# Nanobody variants against a carboxymuconolactone decarboxylase-like protein

Target, a carboxymuconolactone decarboxylase-like domain-containing protein from Actinomycetota: MDSERRERGLRVLGEVYAADLGITGDKDPYQEITVDHLFADVWTRPGLSIAERRMLVIGVVAALGRADLAELQFSSALARNELTPEQVDEIVVHLTHYVGWPQGSAINDAAQRAIAGHRGDG

Starting nanobody, numbered sequentially along the chain: QVQLVETGGGLVQPGGSLRLSCTASGFTFSGAELTWYRQAPGKQRELVAVILTFLNLSNYTDSVRGRFTISRDNTKNMVYLQMNSLKPEDTAVYYCNVYLRKSWGQGTQVTVSS

Backbone model:
Amino acid sequence: MDSERRERGLRVLGEVYAADLGITGDKDPYQEITVDHLFADVWTRPGLSIAERRMLVIGVVAALGRADLAELQFSSALARNELTPEQVDEIVVHLTHYVGWPQGSAINDAAQRAIAGHRGDG
Amino acid sequence: QVQLVETGGGLVQPGGSLRLSCTASGFTFSGAELTWYRQAPGKQRELVAVILTFLNLSNYTDSVRGRFTISRDNTKNMVYLQMNSLKPEDTAVYYCNVYLRKSWGQGTQVTVSS
Repeated sequence: MDSERRERGLRVLGEVYAADLGITGDKDPYQEITVDHLFADVWTRPGLSIAERRMLVIGVVAALGRADLAELQFSSALARNELTPEQVDEIVVHLTHYVGWPQGSAINDAAQRAIAGHRGDG
Repeated sequence: QVQLVETGGGLVQPGGSLRLSCTASGFTFSGAELTWYRQAPGKQRELVAVILTFLNLSNYTDSVRGRFTISRDNTKNMVYLQMNSLKPEDTAVYYCNVYLRKSWGQGTQVTVSS
């Protein structure tokens, strides 16, 4: 049972971030709960899709001023075809009016880097 | 465009240690997955170690588990691969790459001479 939960958590984590995480060793309790609960049990709940849940996370990290984490979310969403570059631009426009222009500018820079990386243009 | 530079390779005797570094040019490492790969002559590139930096989660291919340690230093925008108890079979060019990047750096040569 714990093995199945761990495997599910790692699979879903990899899906969410479009990453090749094939395994994990034992981790500290925070990391264990993150894999075994957040990704195994929360991200898998049927009431919202991965894409819908990601949109919530994007809003949170934008409000916290974490442009580095926003870039990760945009890159993952683009790689999974959850969002188009045009939709990423729309998200930035929308969120700027809630988090303010200084944070919106940083989030826009992150979005443009993610779009460039997705297209392979650099 | 993201450029990744690998450093720290060299010639070392069996049982020795090296620390490889991966430095990004033109961006700050975000909380992305970073992976070390290696390619021995005549072989395909293979995964060595991975770190998901925002969770500090790491993993290793079986042949290096217990000997190699991947780590990060966010203040220096660097990721490291500490390689201990090196064996001749670890001889390869080592590359780092980030999450879904399509291009590769020059790599850094590690040679473990028996």

All structures and effects on binding are computed judgments of a modelled interface, not measurements.

## T28S/N56D/L57M

With T28S/N56D/L57M, the binder was predicted to engage the target far better than the starting design. In CDR2, Leu57 had rested against target Gln31, whereas the longer, flexible Met57 also reached the hydrophobic Ile23 and Val35. Asp56 traded a backbone hydrogen bond to target Gln31 for a salt bridge with Lys27. CDR1 position 28 made no lasting contact either way. The changes came together, so none could take sole credit, and all were carried into the new parent.

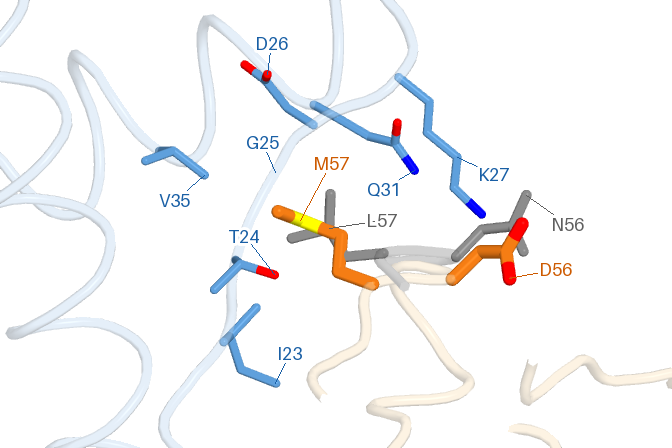
L57M and N56D near target Ile23, Lys27, Gln31 and Val35, with old side chains gray, new ones orange and target residues blue. These views use one predicted model apiece and draw its polar contacts as dashes; the description keeps to bonds found in a majority of the models.

## K102S

For the binder carrying K102S, the modelled association was strongly disfavored relative to the parent. In CDR3, Lys102 had lain against target His118 and hydrogen-bonded to its backbone. The serine variant could not be placed reliably, perhaps because so short a side chain could not cover that residue. Lysine stayed.

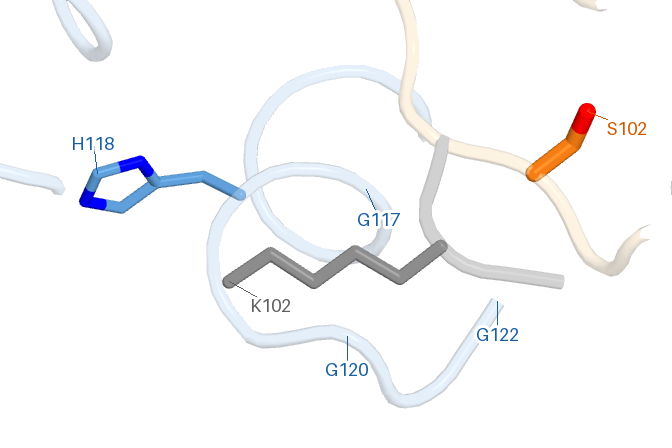
K102S laid onto the parent's pose, near target Gly117 and His118.

## N59Q

The computed verdict on N59Q was highly detrimental, and it was dropped. Asn59 in CDR2 had fitted along the target's Leu21–Thr24 loop, hydrogen-bonding to the Leu21 backbone. Glutamine carries the same amide one carbon farther out, yet gave no dependable pose, suggesting that reach mattered here as well as polarity.

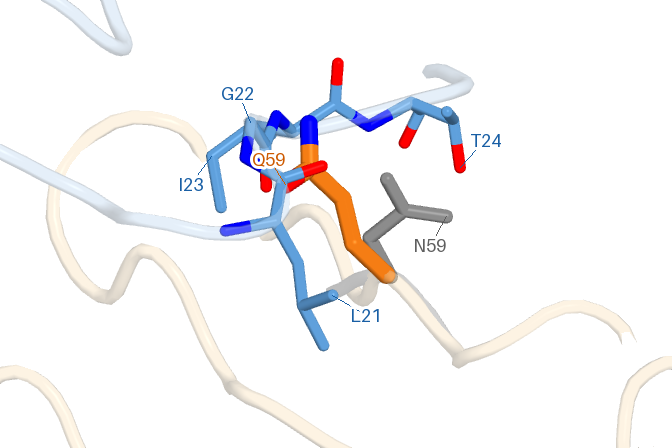
N59Q laid onto the parent's pose, beside target Leu21, Gly22, Ile23 and Thr24.

## G31S/L100P/S103V

All told, G31S/L100P/S103V was predicted to bind much more weakly and was rejected. Ser31 in CDR1 settled against target Asp68 and Leu69, and Pro100 in CDR3 against Leu72, where the old residues had made only glancing contacts. Val103 lost serine's faint touch on target Gly122. Meanwhile, binder Leu52 and Phe54 parted from target Tyr17 and Leu69, respectively. The new contacts may have come at the expense of this hydrophobic packing.

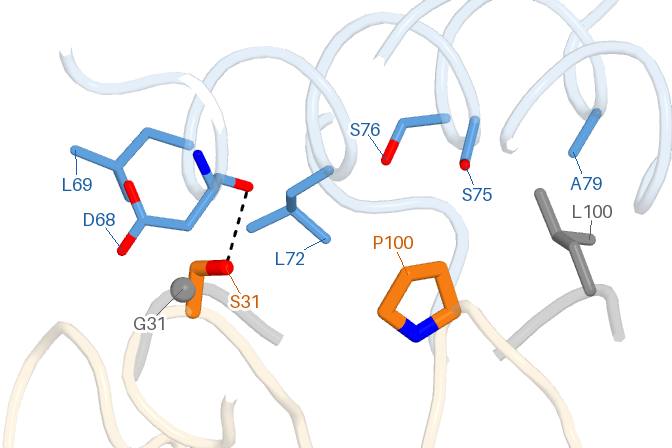
G31S and L100P near target Asp68, Leu69 and Leu72.

## F27L/E33Y/L52Q

With F27L/E33Y/L52Q, the binder held the target less firmly in the model, so the parent stayed. Tyr33 in CDR1 packed against target Tyr17, Ala19, Leu21, Ile23 and Leu72, far more extensively than glutamate had. However, Leu52 in CDR2 had sat against target Leu13, Tyr17 and Ile23, while Gln52 only grazed Ile23 and Leu72. Position 27 stayed out of steady contact. A polar amide in this hydrophobic patch was a plausible but untested cause.

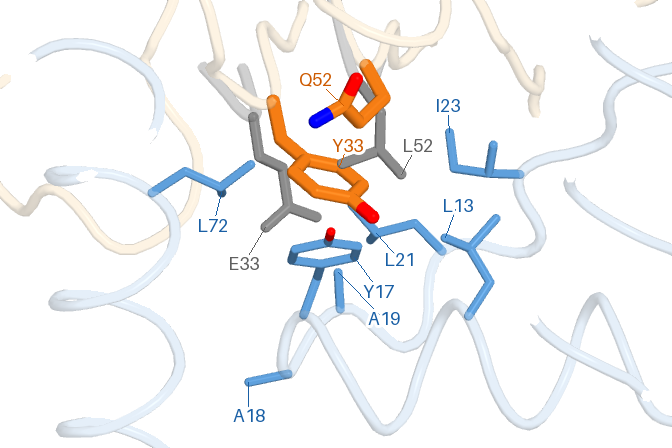
E33Y and L52Q among target Leu13, Tyr17, Ala19, Leu21, Ile23 and Leu72.

## F54K/L55V/S58T

On taking F54K/L55V/S58T in CDR2, the binder's predicted engagement was severely impaired, with no reliable pose. Phe54 had nestled against target Tyr17, Leu69 and Leu72, Leu55 against Leu13 and Thr34, and Ser58 had paired its backbone with Thr24. Lysine would bring a charge to a greasy surface, and valine would shorten the reach at 55. Either might have contributed, and the set was discarded.

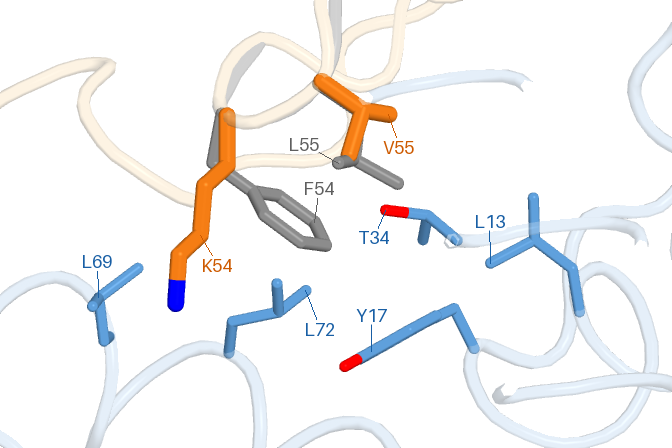
F54K and L55V laid onto the parent's pose, near target Leu13, Tyr17, Thr34, Leu69 and Leu72.

## Y99L

The modelled association of Y99L was disfavored, and the parent was retained. Tyr99 in CDR3 had no steady contact in the parent, and Leu99 merely brushed target Tyr17, Ala19 and Leu72. The pose shifted: binder Leu52 came off target Leu13 and Tyr17, and binder Ser30 lost its hydrogen bond to target Asp68. New contacts elsewhere apparently did not compensate.

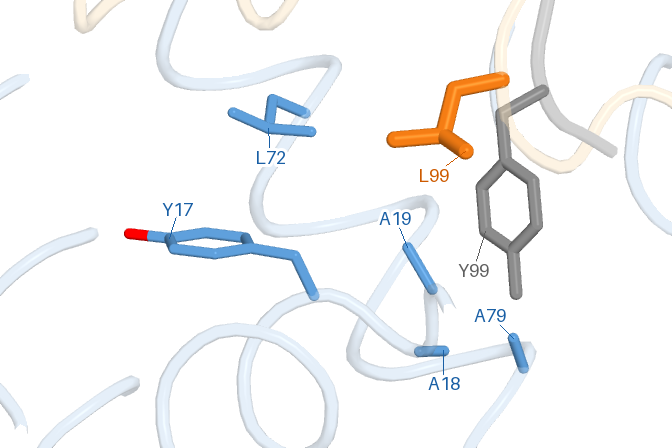
Y99L near target Tyr17, Ala19 and Leu72.

## E33F/M57T/R101Q

The computed verdict on E33F/M57T/R101Q was strongly negative, and the variant, which had no trustworthy pose, was dropped. Met57 had covered target Ile23, Gln31 and Val35. Arg101 in CDR3 had formed a salt bridge with target Glu71 and a hydrogen bond to the Arg113 backbone, despite their like charges. Threonine lacks methionine's reach, glutamine lacks arginine's charge, and phenylalanine added bulk at the lightly engaged position 33. Their effects could not be separated.

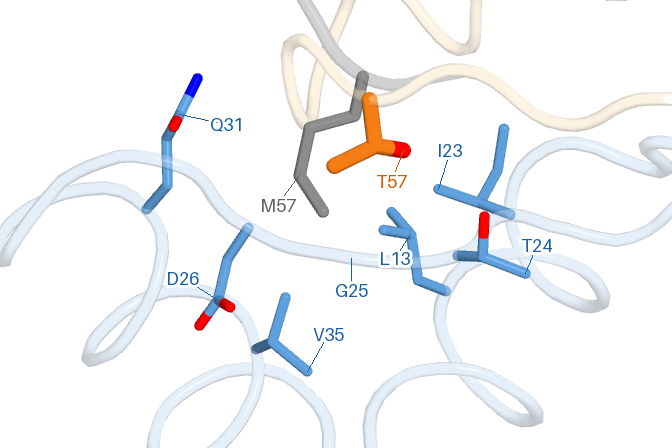
M57T laid onto the parent's pose, near target Ile23, Gln31 and Val35.

## Y99N

Overall, Y99N was expected to bind more strongly and became the parent. Unlike tyrosine, Asn99 packed against target Leu72 and Ser75. Binder Met57 also reached target Gly25, although binder Arg101 lost both its salt bridge to Glu71 and its close approach to Arg113's like charge. Since the similarly sized leucine had fared worse, asparagine's polarity or flat amide probably mattered beyond simply being smaller than tyrosine.

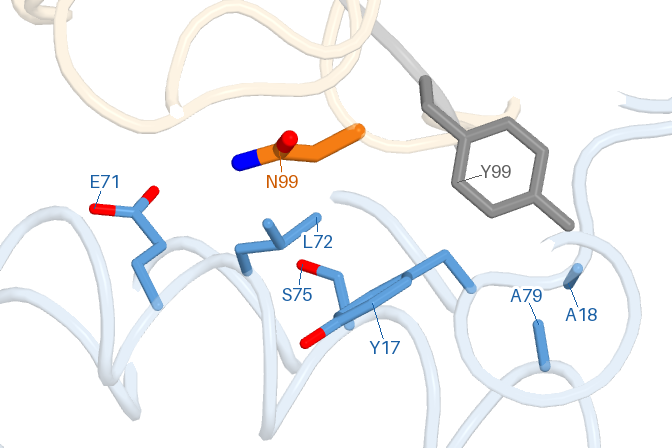
Y99N near target Glu71, Leu72 and Ser75.

## E33L

With E33L, the binder was predicted to hold the target about as firmly, and the change was not kept. Glu33 had skimmed target Tyr17, Ala18, Ala19 and Leu72, whereas Leu33 packed on Ala19. Binder Leu52 swapped target Ile23 for Leu72, and the Asp56 salt bridge to target Lys27 disappeared. Gains and losses may have cancelled.

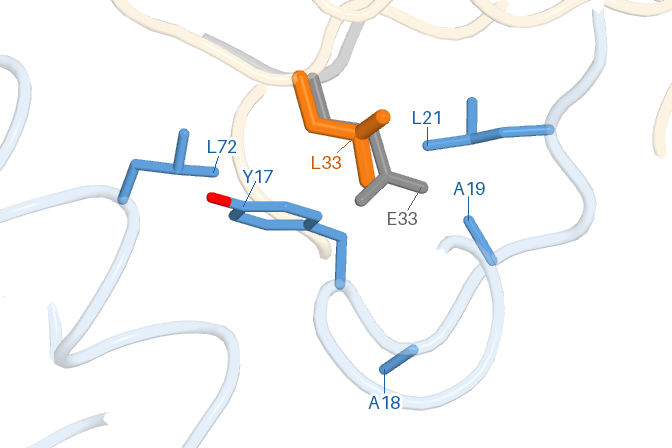
E33L near target Tyr17, Ala18, Ala19 and Leu72.

## D56N

When the binder reverted through D56N, its predicted engagement was preserved. Asn56 gave up the salt bridge with target Lys27 and regained the backbone hydrogen bond to Gln31. The charge therefore seemed dispensable in this parent, hinting that the earlier triple change owed more to Met57. With nothing gained, Asp56 stayed.

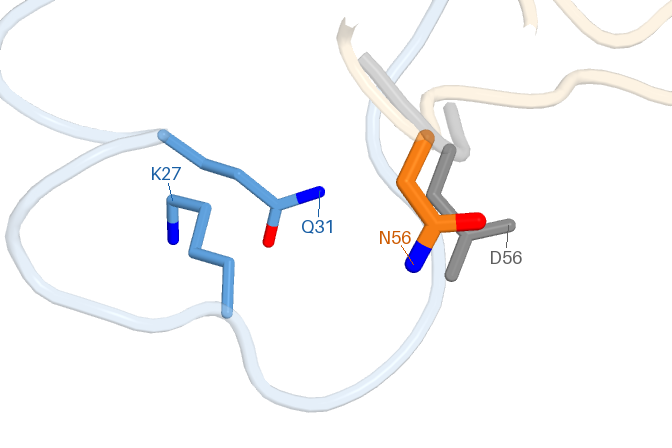
D56N near target Lys27 and Gln31.

## L100N

For L100N, the modelled association was favored over the parent, and the change was carried forward. Leu100 in CDR3 had only brushed target Tyr17, Ala18, Ala79 and Gly117. Asn100 hydrogen-bonded to the Ala18 backbone, with no other contacts changing. A directed polar bond apparently served this spot better than loose hydrophobic contact.

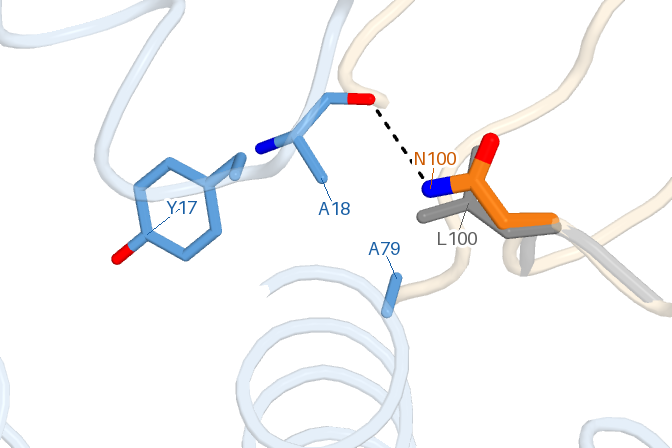
L100N near target Tyr17, Ala18 and Ala79.

## S103N

The computed effect of S103N was inconsequential, so serine stayed. Ser103 in CDR3 had lightly touched Gly120 and Gly122 in the target's C-terminal tail, and Asn103 packed on Gly122. Contact with a probably flexible chain end seemed to offer little.

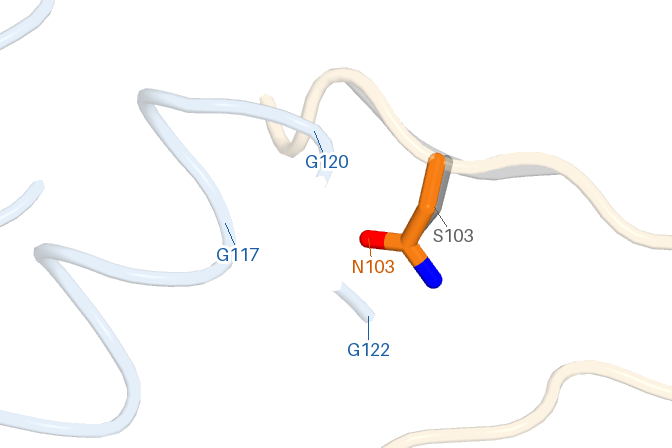
S103N near target Gly120 and Gly122.

## S103T

On balance, S103T was predicted to bind about the same and was not adopted. Threonine's extra methyl group came with closer packing on target Gly120 and Gly122, while binder Met57 lost touch with target Gly25. Again, more contact with the tail brought no apparent benefit.

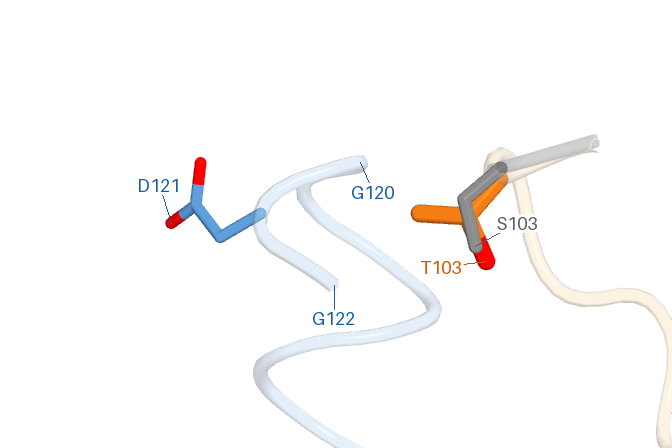
S103T beside target Gly120, Asp121 and Gly122.

## L52V/N100I/K102H

With L52V/N100I/K102H, the binder's predicted hold was less firm, and the parent stood. The shorter Val52 kept target Ile23 but lost Leu13 and Tyr17, and binder Leu55 also came off target Leu13 and Thr34. Ile100 exchanged the hydrogen bond to target Ala18 for packing on Ala18 and Ala79. His102 reproduced lysine's contacts with target Gly117 and His118, making the other changes likelier culprits, though none was tested alone.

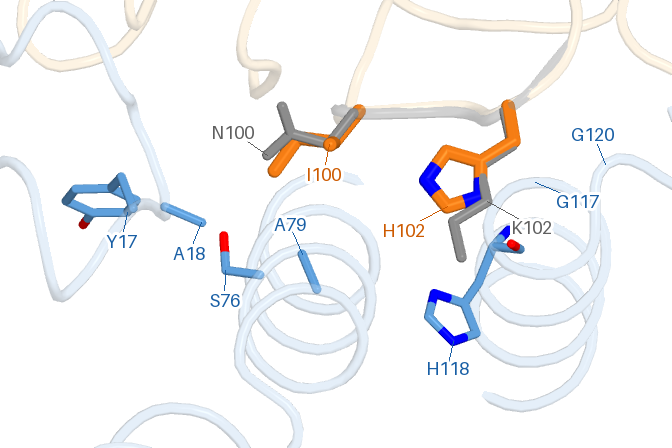
N100I and K102H near target Ala18, Ala79, Gly117 and His118.

## S30P

On taking S30P, the binder's modelled engagement was impaired, so serine was retained. Ser30 in CDR1 had hydrogen-bonded to target Asp68, whereas proline, which has no hydrogen-bond donor, only grazed it. The backbone of binder Gly31 bonded to Asp68 instead, but apparently did not make up for the loss. Binder Asp56 also lost its salt bridge to target Lys27.

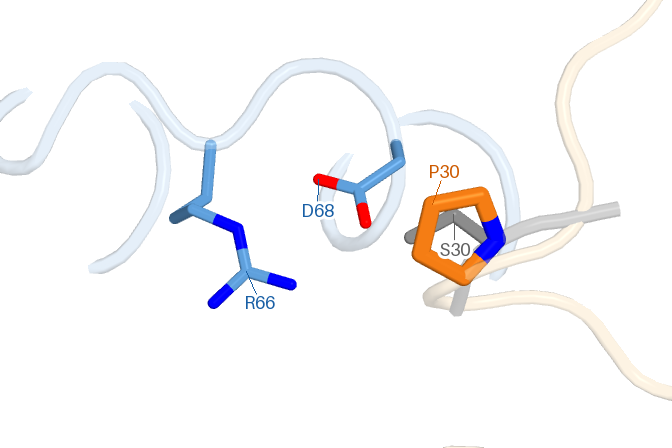
S30P near target Arg66 and Asp68.

## Final design

The best design carried T28S/N56D/L57M/Y99N/L100N and was predicted to bind far better than the start, with a confidently modelled interface.

Final sequence: QVQLVETGGGLVQPGGSLRLSCTASGFSFSGAELTWYRQAPGKQRELVAVILTFLDMSNYTDSVRGRFTISRDNTKNMVYLQMNSLKPEDTAVYYCNVNNRKSWGQGTQVTVSS

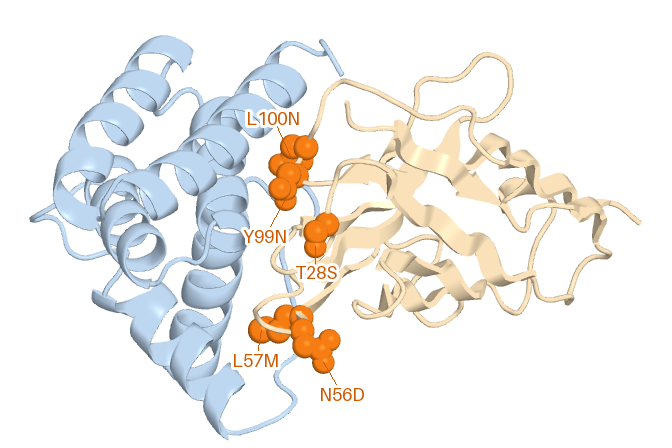
The final complex, with the target pale blue, the binder pale orange and side chains that differ from the start as orange spheres.

## What the target wants

The predictions favored a hydrophobic CDR2, with Leu52, Phe54, Leu55 and Met57 covering target Leu13, Tyr17, Ile23, Val35, Leu69 and Leu72. Variants that shortened these side chains or made them polar fared worse, though always alongside other changes.

Around that core, they favored compact polar residues: Ser30 bonding to target Asp68, Asn59 fitting the Leu21–Thr24 loop, Asn99 against Leu72 and Ser75, and Asn100 bonding to the Ala18 backbone. Binder Ser58 paired its backbone with target Thr24, while Arg101 and Lys102 held the target's C-terminal region with long side chains.

Binder position 33 tolerated glutamate or leucine, 56 aspartate or asparagine, and 103 serine, asparagine or threonine. The predictions argued against proline at 30, glutamine at 59, leucine at 99 and serine at 102, and against gaining contacts at the cost of CDR2's hydrophobic packing.